Trial-by-trial redesign of an antibody Fv against a DUF411 domain-containing protein

The target is a DUF411 domain-containing protein from Gammaproteobacteria.

Target sequence: MVFWLASPEKEAIAAITVYKSPTCGCCKEWISHLERHDFAVSVVNRNDVLPKKRELGVPTRLYSCHTARVAGYVVEGHVPAEDIMRLLERKPNIRGIGVAGMPIGSPGMEQGSRKDPYTVFAFDKSHNTSVFSRH

Starting antibody Fv, with residues numbered sequentially along each chain: VH: QVQLLQGGAGLLKPSETLSLTCAVYGGSVGNHLWSWIRQPPGKGLEWIGEIGIFVGIRYNPSLESRISISVDTSKNQVFLRVRFVTAADTAVYFCSGLPLETPYGEEEIIWGQGTMVTVSS VL: DIVMTQSPLSLPVTPGEPASISCRSSQSVEDKFGVNELVWYLQKPGQAPHLLIYLASKRASGVPGRFSGSGSGTDFTLKISRVEVEDVGVYYCMQTEEYPHTFGQGTKLEIK

This is the structural model for those sequences.
């Protein structure tokens, strides 16, 4: 028997688990952004995401509407898929990356042509932060 | 830079409702975790509660049945209400905001000026 | 509730001398990553508190280097290496590990 692959499947870049409230609209839009960039997304709905943020060691000043895990890293908030891909390529010795709040124009927060500046921060287990990327 | 201006009634009778406001200038109310703290005359600080879009609402259990904390994004204000006040509720009331990280870098926790509230006998 | 106990409650000092304030919690304020959720505030006369130290040992922006925090778990110390007249006021520790957040009783630092 010949095993022929006529249509190569586009494999997921990585699996991401996203913790969010059931009614979070901007979280759903962020998930769609990730799926368009070939991430495989699993959703875990929680009425209260704060315990998961504490469990995963998210610094308070980086809190956003959702928290995610990917390949041993934590991703907090509306982080662009490109930054997640760079995280997974570089494999730095950090806990995770995050975007605080819901900056207008970040992935999942698009409002027409308006785009406010935002920074993706890297963080470690001791809550030290540094710039990962600027947008 | 963000600035806080507190308002609300300062003299109350027992059983009335204390209503305080914390108006936010130079920033968005949604970009902070807000706390209310009170200080009875000559005494220490007591945490009343906090509100943040991503932490929800948390109250000190000692006051929980009587208090509510809310945010009005259209007015850019934080509110505290305390029902059925007694002389034990006489204190200076502070609002405080912990800013979320921003690209501009240097914001610190901010405090309102405090509002003296006196509950008469 | 986590009870925070400060000592001393009154601390008269001579300008130029060091000062040390102790804060003890009734249970650990260290999270599972080793991060101590402890802050120090100074409340100058007639003012709101302002932040000195967070996460037990990190100085807030604009706080002079003469202030330092140390400790872990249940036992914490704020040190002022050389007291200045502007340092008078009441010092509070506060834990943020557990709800409700709780303060120590305060330590009044005054010039003697």
């Amino acid at each position: 028997m010949v095993f022929w692959l006529a249509s190569p499947e586009k494999e997921a870049i990585a699996a991401i688990t996203v913790y969010k409230s059931p009614t979070c609209g901007c979280c759903k839009e962020w998930i769609s952004h990730l799926e368009r960039h070939d991430f495989a997304v699993s959703v875990v709905n929680r009425n209260d995401v704060l315990p998961k943020k504490r469990e995963l060691g998210v610094p308070t000043r980086l809190y956003s509407c959702h928290t995610a895990r990917v390949a041993g890293y934590v991703v907090e908030g509306h982080v662009p898929a490109e930054d997640i891909m760079r995280l997974l390529e570089r494999k730095p010795n950090i806990r995770g990356i995050g975007v605080a709040g819901m900056p207008i124009g970040s992935p999942g927060m698009e409002q027409g042509s308006r785009k406010d500046p935002y920074t993706v921060f890297a963080f470690d287990k001791s809550h030290n932060t540094s710039v990962f990327s600027r947008h | 830079q963000v600035q806080l201006l507190q308002g609300g009634a300062g003299l109350l009778k027992p059983s009335e409702t204390l209503s305080l406001t914390c108006a936010v200038y130079g920033g968005s109310v949604g970009n902070h975790l807000w706390s209310w703290i009170r200080q009875p005359p000559g005494k220490g600080l007591e945490w009343i509660g906090e509100i943040g879009i991503f932490v929800g609402i948390r109250y000190n259990p000692s006051l929980e049945s009587r208090i509510s904390i809310s945010v009005d994004t259209s007015k850019n204000q934080v509110f505290l209400r305390v029902r059925f006040v007694t002389a034990a509720d006489t204190a200076v009331y502070f609002c405080s905001g912990l800013p979320l990280e921003t690209p501009y870098g240097e914001e610190e926790i901010i405090w309102g000026q405090g509002t003296m509230v006196t509950v008469s006998s | 509730d986590i009870v925070m106990t400060q000592s001393p409650l009154s601390l008269p000092v001579t300008p130029g001398e060091p000062a040390s304030i102790s804060c003890r919690s009734s249970q650990s304020v260290e999270d599972k990553f080793g991060v101590n959720e402890l802050v120090w505030y100074l409340q100058k006369p007639g003012q709101a508190p302002h932040l000195l130290i967070y996460l037990a040992s990190k100085r807030a922006s604009g706080v002079p280097g003469r202030f330092s925090g140390s400790g872990s778990g249940t036992d914490f110390t704020l040190k002022i290496s050389r007291v200045e007249v502007e340092d008078v006021g009441v010092y509070y520790c506060m834990q943020t590990e557990e709800y409700p957040h709780t303060f120590g009783q305060g330590t009044k630092l005054e010039i003697k």

Every structure and binding effect described here was predicted by computation, and none was measured in a laboratory.

1. The first mutant combined heavy-chain F54L and T102N with light-chain E37L and Y99N. Heavy-chain Phe54, in CDR-H2, packed against the target's Tyr63, Ser64, Cys65, Gly101 and Met102. The other three residues made only marginal contacts: Thr102 with the target's Phe121, Glu37 with His127, and Tyr99 with Leu50 and Arg54. The modelled interaction got weaker, so the starting design remained the running best. Leu54 kept only Cys65, the pose shifted, and heavy-chain Glu101 lost its backbone pairing with the target's Arg61. Leucine is smaller than phenylalanine and not aromatic, which may explain part of the loss, but the four swaps can't be separated.

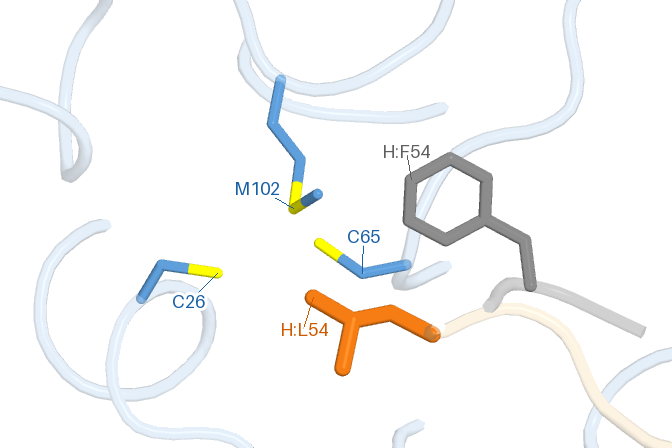
Heavy-chain F54L near the target's Cys26, Cys65 and Met102, with the old side chain in gray, the new one in orange and target residues in blue; the old binder is laid onto the new pose. Throughout, dashed lines are the polar contacts of just the one model drawn; the text follows the consensus of the predictions, so the two can differ.

2. The next mutant carried one swap, heavy-chain F54W, at the same CDR-H2 position and with the same starting contacts. The modelled interaction was essentially unchanged, and the running best stayed in place. Trp54 still packed on the target's Tyr63, Ser64, Gly101 and Met102, though no longer on Cys65. Both side chains are large and aromatic, which probably accounts for the similar result.

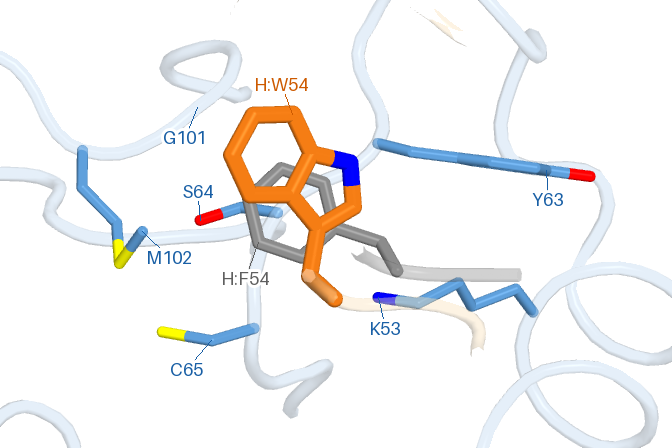
Heavy-chain F54W beside the target's Lys53, Tyr63, Ser64, Cys65, Gly101 and Met102.

3. This mutant joined heavy-chain E101Y and Y104M, both in CDR-H3, with light-chain F33E in CDR-L1. Glu101 formed a salt bridge and backbone hydrogen bonding with the target's Arg61, and also packed on Leu62 and Phe121. Tyr104 rested on Pro117, while light-chain Phe33 packed on Glu55, Leu56, Gly57 and Arg95. The modelled interaction became much weaker, and the mutant was dropped. The model gave no binding arrangement it could trust, so there are no new contacts to read. One plausible contributor is that Glu33 would place a negative charge near the target's Glu55.

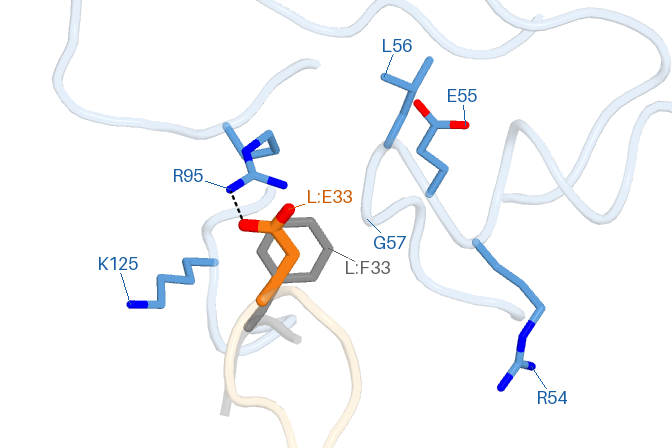
Light-chain F33E near the target's Arg54, Glu55, Leu56, Gly57, Arg95 and Lys125.

4. Three heavy-chain swaps came together here: R58L in CDR-H2, and P99F and L100F in CDR-H3. Arg58 formed a salt bridge with the target's Asp48, Pro99 made a backbone hydrogen bond to Arg61, and Leu100 packed on Arg61. Predicted binding fell sharply, leaving the running best as it was. Again no reliable pose emerged. Leucine cannot replace arginine's charge opposite Asp48, a likely cost, but the two added phenylalanines may matter as much.

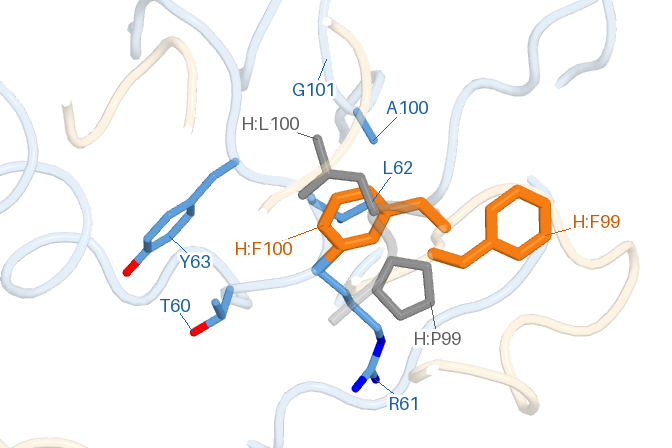
Heavy-chain P99F and L100F around the target's Thr60, Arg61, Leu62, Tyr63, Ala100 and Gly101.

5. This mutant paired heavy-chain L33I (CDR-H1) and P103A (CDR-H3) with light-chain E97D (CDR-L3). Leu33 lightly touched the target's Thr60 and Tyr63, Pro103 packed on Pro117 and Tyr118, and Glu97 sat at the edge of Arg54. The modelled interaction held level, and none of the swaps was carried forward. Ala103 kept both of its predecessor's neighbors, Ile33 kept a light touch on Thr60, and Asp97 gained a backbone hydrogen bond to Arg54. All three swaps were modest in character, which fits the small effect.

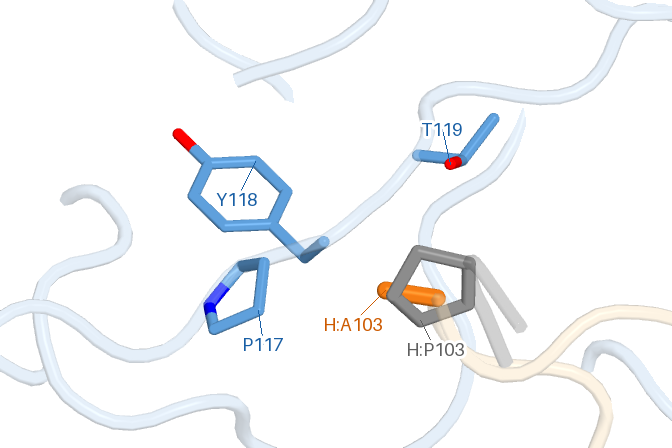
Heavy-chain P103A beside the target's Pro117, Tyr118 and Thr119.

6. Heavy-chain L100I was tested alone. Leu100, in CDR-H3, packed on the target's Arg61. The modelled interaction weakened dramatically, and the running best was kept. The model found no dependable pose. Isoleucine is as greasy as leucine and the same size, so side-chain shape is the likelier issue, although no contacts are available to confirm it.

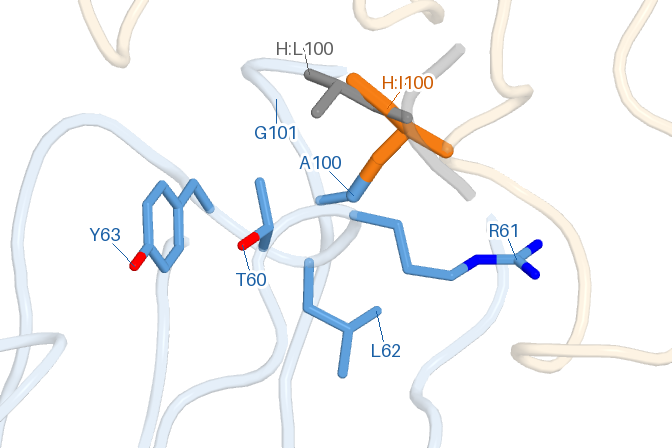
Heavy-chain L100I near the target's Thr60, Arg61, Leu62, Tyr63, Ala100 and Gly101.

7. Four heavy-chain swaps were made together: V55A in CDR-H2, with E101P, Y104R and E107P in CDR-H3. Val55 packed on the target's Leu50 and Tyr63. Glu101 held Arg61 through its salt bridge and backbone, Tyr104 rested on Pro117, and Glu107 made a backbone hydrogen bond to Arg61. The modelled interaction got stronger, and this mutant became the running best. Pro101 now packed on Ala100 and Pro107 on Arg61, while Ala55 kept Leu50. Elsewhere, the side chain of heavy-chain Asn31 gained a hydrogen bond to the backbone of Met102. The charged pairing between Glu101 and Arg61 was apparently dispensable in this combination, but no single swap can claim the gain.

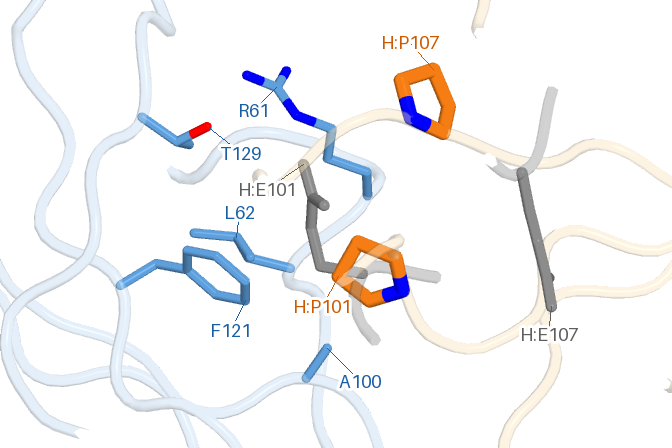
Heavy-chain E101P and E107P with the target's Arg61, Leu62, Ala100, Phe121 and Thr129.

8. Light-chain K32R was a single swap in CDR-L1. The Lys32 side chain hydrogen-bonded to the backbone of the target's Glu55 and also packed on that residue. Predicted binding dropped steeply, so lysine stayed. No trustworthy pose was produced. Both side chains are positively charged, so charge alone doesn't explain the result; arginine's bulkier end group is one possible reason.

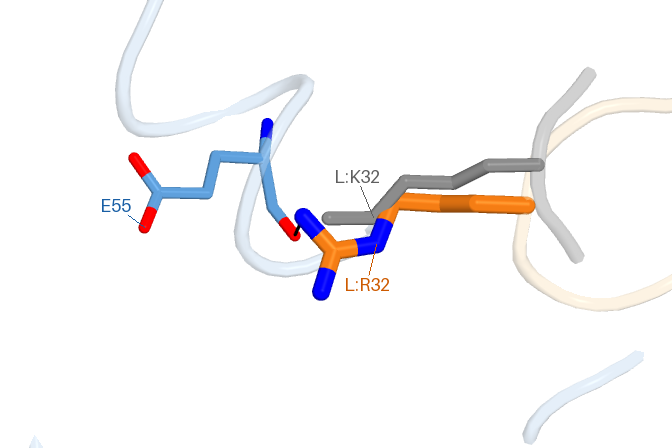
Light-chain K32R beside the target's Glu55.

9. This mutant combined heavy-chain H32F in CDR-H1 with G52L and A55V in CDR-H2, the last restoring the original valine. His32 and Gly52 had no steady target contact, and Ala55 packed on Leu50. The modelled interaction strengthened, giving a new running best. Leu52 now packed on the target's Tyr63. Val55 paired backbone to backbone with Val49 and packed on Val49, Leu50, Lys53 and Cys65, while Phe32 still touched nothing steadily. The added greasy surface in CDR-H2 probably helped, though the three swaps weren't tested apart.

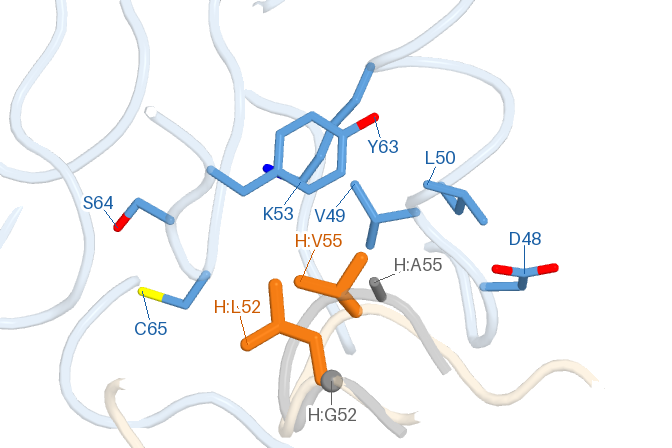
Heavy-chain G52L and A55V among the target's Asp48, Val49, Leu50, Lys53, Tyr63, Ser64 and Cys65.

10. Light-chain F33L went in alone. Phe33 packed on the target's Leu56, Gly57 and Arg95. The modelled interaction became weaker, and phenylalanine was retained. Leu33 made only glancing contact with Gly57, Arg95 and Lys125, and neighboring Lys32 lost its hold on Glu55. Leucine's smaller, non-aromatic side chain likely fills this area less well.

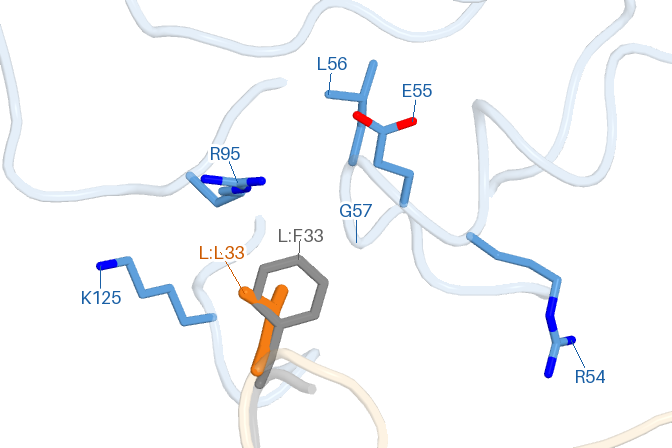
Light-chain F33L near the target's Arg54, Glu55, Leu56, Gly57, Arg95 and Lys125.

11. Heavy-chain N31Q changed one CDR-H1 residue. The Asn31 side chain hydrogen-bonded to the backbone of the target's Met102 and packed against it. The modelled interaction stayed about the same, and the running best stood. Gln31 made the same contacts, plausibly because both side chains end in an amide.

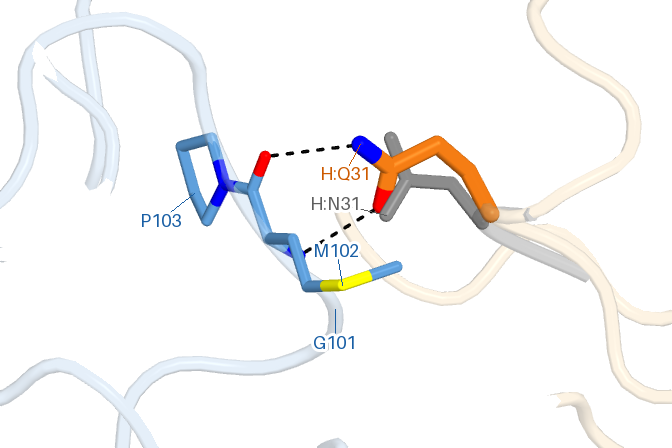
Heavy-chain N31Q beside the target's Gly101, Met102 and Pro103.

12. Here heavy-chain N31E, L52F and F54I were joined by light-chain Y54I, a framework swap. Asn31 held Met102, Leu52 packed on Tyr63, and Phe54 packed on Cys24, Cys65 and Met102. Light-chain Tyr54 only grazed Arg61. The modelled interaction was far weaker, and the mutant was set aside. With no confident arrangement to inspect, blame can't be assigned, though losing the aromatic ring at heavy-chain position 54 may have contributed.

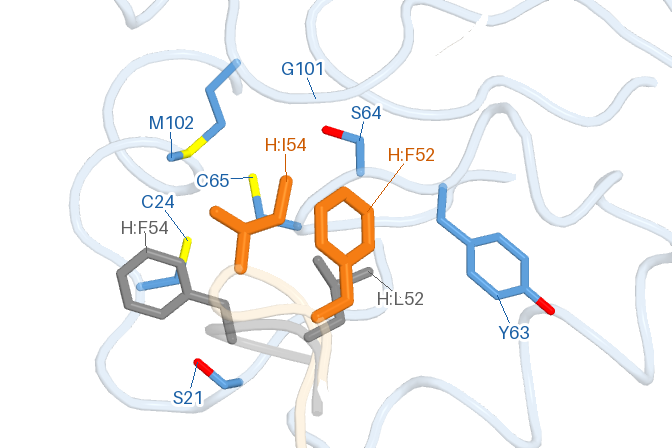
Heavy-chain L52F and F54I near the target's Ser21, Cys24, Tyr63, Ser64, Cys65, Gly101 and Met102.

13. This mutant united heavy-chain L33I, L100G and G105L with light-chain T96S. Leu100 packed on the target's Arg61, Tyr63 and Ala100, and Gly105 made a backbone hydrogen bond to Arg61. Leu33 lightly touched Thr60, as Thr96 did Arg54. Predicted binding collapsed to a much weaker level, leaving the running best untouched. Gly100 had no steady contact. Leu105 packed on Phe121 and Thr129 but lost the bond to Arg61, while Ile33 gained packing on Tyr63. Glycine has no side chain to fill leucine's place, a likely part of the loss.

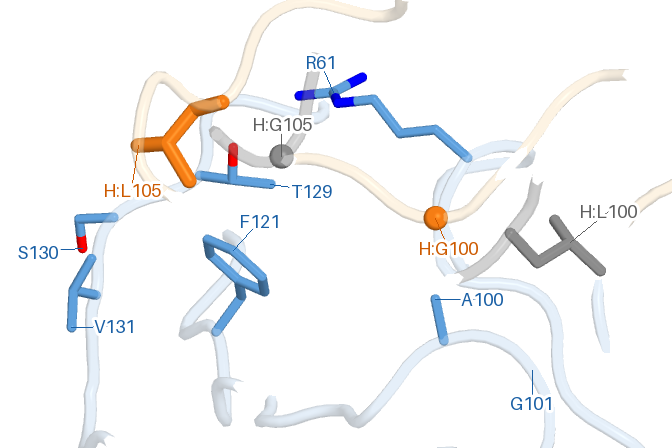
Heavy-chain L100G and G105L with the target's Arg61, Ala100, Gly101, Phe121, Thr129, Ser130 and Val131.

14. Light-chain E98R reversed a charge in CDR-L3, where Glu98 had no steady target contact. The modelled interaction barely moved, and the swap was not kept. Arg98 also stayed clear of the target, which probably explains why even a charge reversal mattered little.

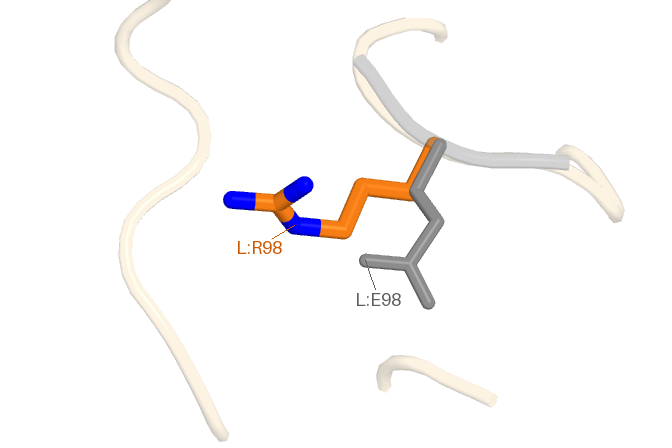
Light-chain E98R, with no target residue close enough to be drawn.

15. Heavy-chain P99V altered a CDR-H3 residue that had no steady target contact in the running best. The modelled interaction grew stronger, and this mutant took over as the running best. Val99 didn't touch the target steadily either, so direct contacts don't explain the gain. An indirect effect on the loop is possible, but unproven.

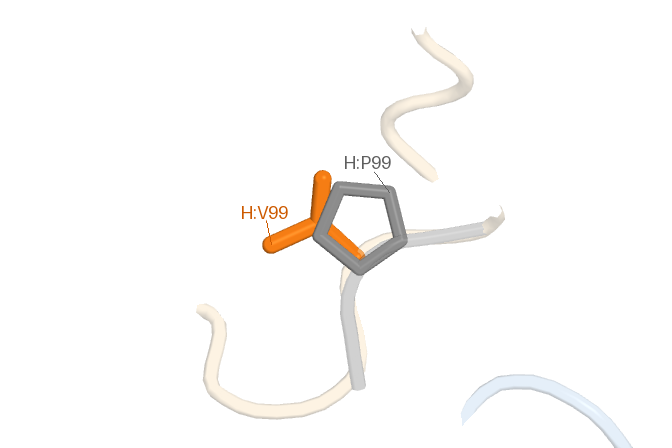
Heavy-chain P99V, with no target residue close enough to be drawn.

16. Heavy-chain P101N and P103K were combined with light-chain K32P. Pro101 brushed the target's Ala100, and Pro103 made slight contact with Thr119, Phe121 and Arg134. Lys32 held the backbone of Glu55. The modelled interaction weakened, and the running best was unchanged. Asn101 and Lys103 made only light contacts, Pro32 merely skimmed Arg54, and heavy-chain Leu100 lost its packing on Tyr63. Proline lacks lysine's polar side chain, so losing the Glu55 contact probably hurt, but the other swaps may have too.

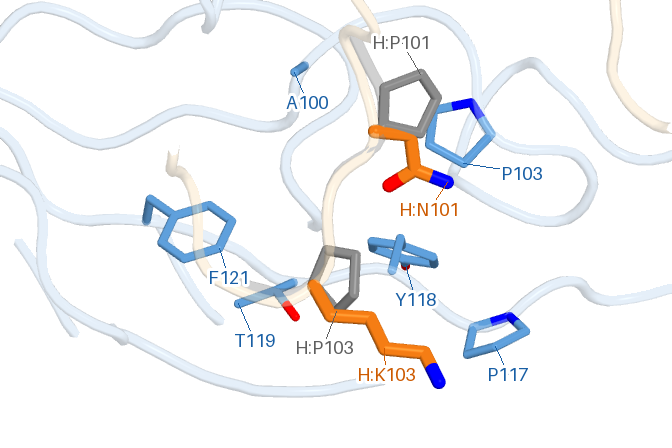
Heavy-chain P101N and P103K near the target's Ala100, Pro103, Pro117, Tyr118, Thr119 and Phe121.

The overall best was the mutant from trial 15, with a modelled interaction far stronger than the starting design's.

Final design: VH: QVQLLQGGAGLLKPSETLSLTCAVYGGSVGNFLWSWIRQPPGKGLEWIGEILIFVGIRYNPSLESRISISVDTSKNQVFLRVRFVTAADTAVYFCSGLVLPTPRGEPEIIWGQGTMVTVSS VL: DIVMTQSPLSLPVTPGEPASISCRSSQSVEDKFGVNELVWYLQKPGQAPHLLIYLASKRASGVPGRFSGSGSGTDFTLKISRVEVEDVGVYYCMQTEEYPHTFGQGTKLEIK

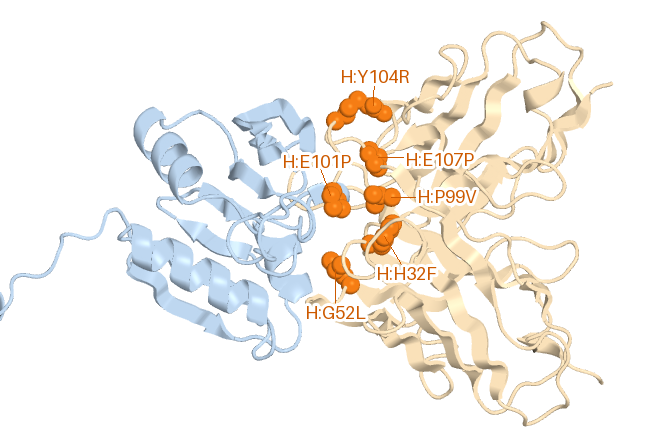
The whole final complex, with the target in pale blue, the binder in pale orange and side chains that differ from the start as orange spheres.

What this target wants from a binder, according to the predictions, is a greasy heavy-chain surface flanked by a few well-placed polar groups. Heavy-chain position 54 favored a large aromatic: Phe and Trp scored alike, while Leu and Ile appeared only in weaker combinations. Position 100 favored leucine specifically, since isoleucine alone was much worse, and Phe and Gly each sat in failing groups. Leu52 and Val55 suited the stretch from the target's Val49 to Tyr63, though their benefit was seen only in company.

Polar contacts mattered too. Heavy-chain position 31 accepted either amide, Asn or Gln, to reach Met102. Arg58 paired with Asp48, and its replacement by leucine was tested only within a failing group. On the light chain, Lys32 was favored over the similarly charged Arg, and Phe33 over Leu.

Prolines at heavy-chain positions 101 and 107 arrived in a stronger combination, so their separate value is unknown. Light-chain position 98 looked tolerant, and heavy-chain position 103 accepted alanine. The predictions favor avoiding a shrunken or reshaped residue at heavy-chain position 100, a non-aromatic one at light-chain position 33, and any assumption that matching charge is enough at light-chain position 32.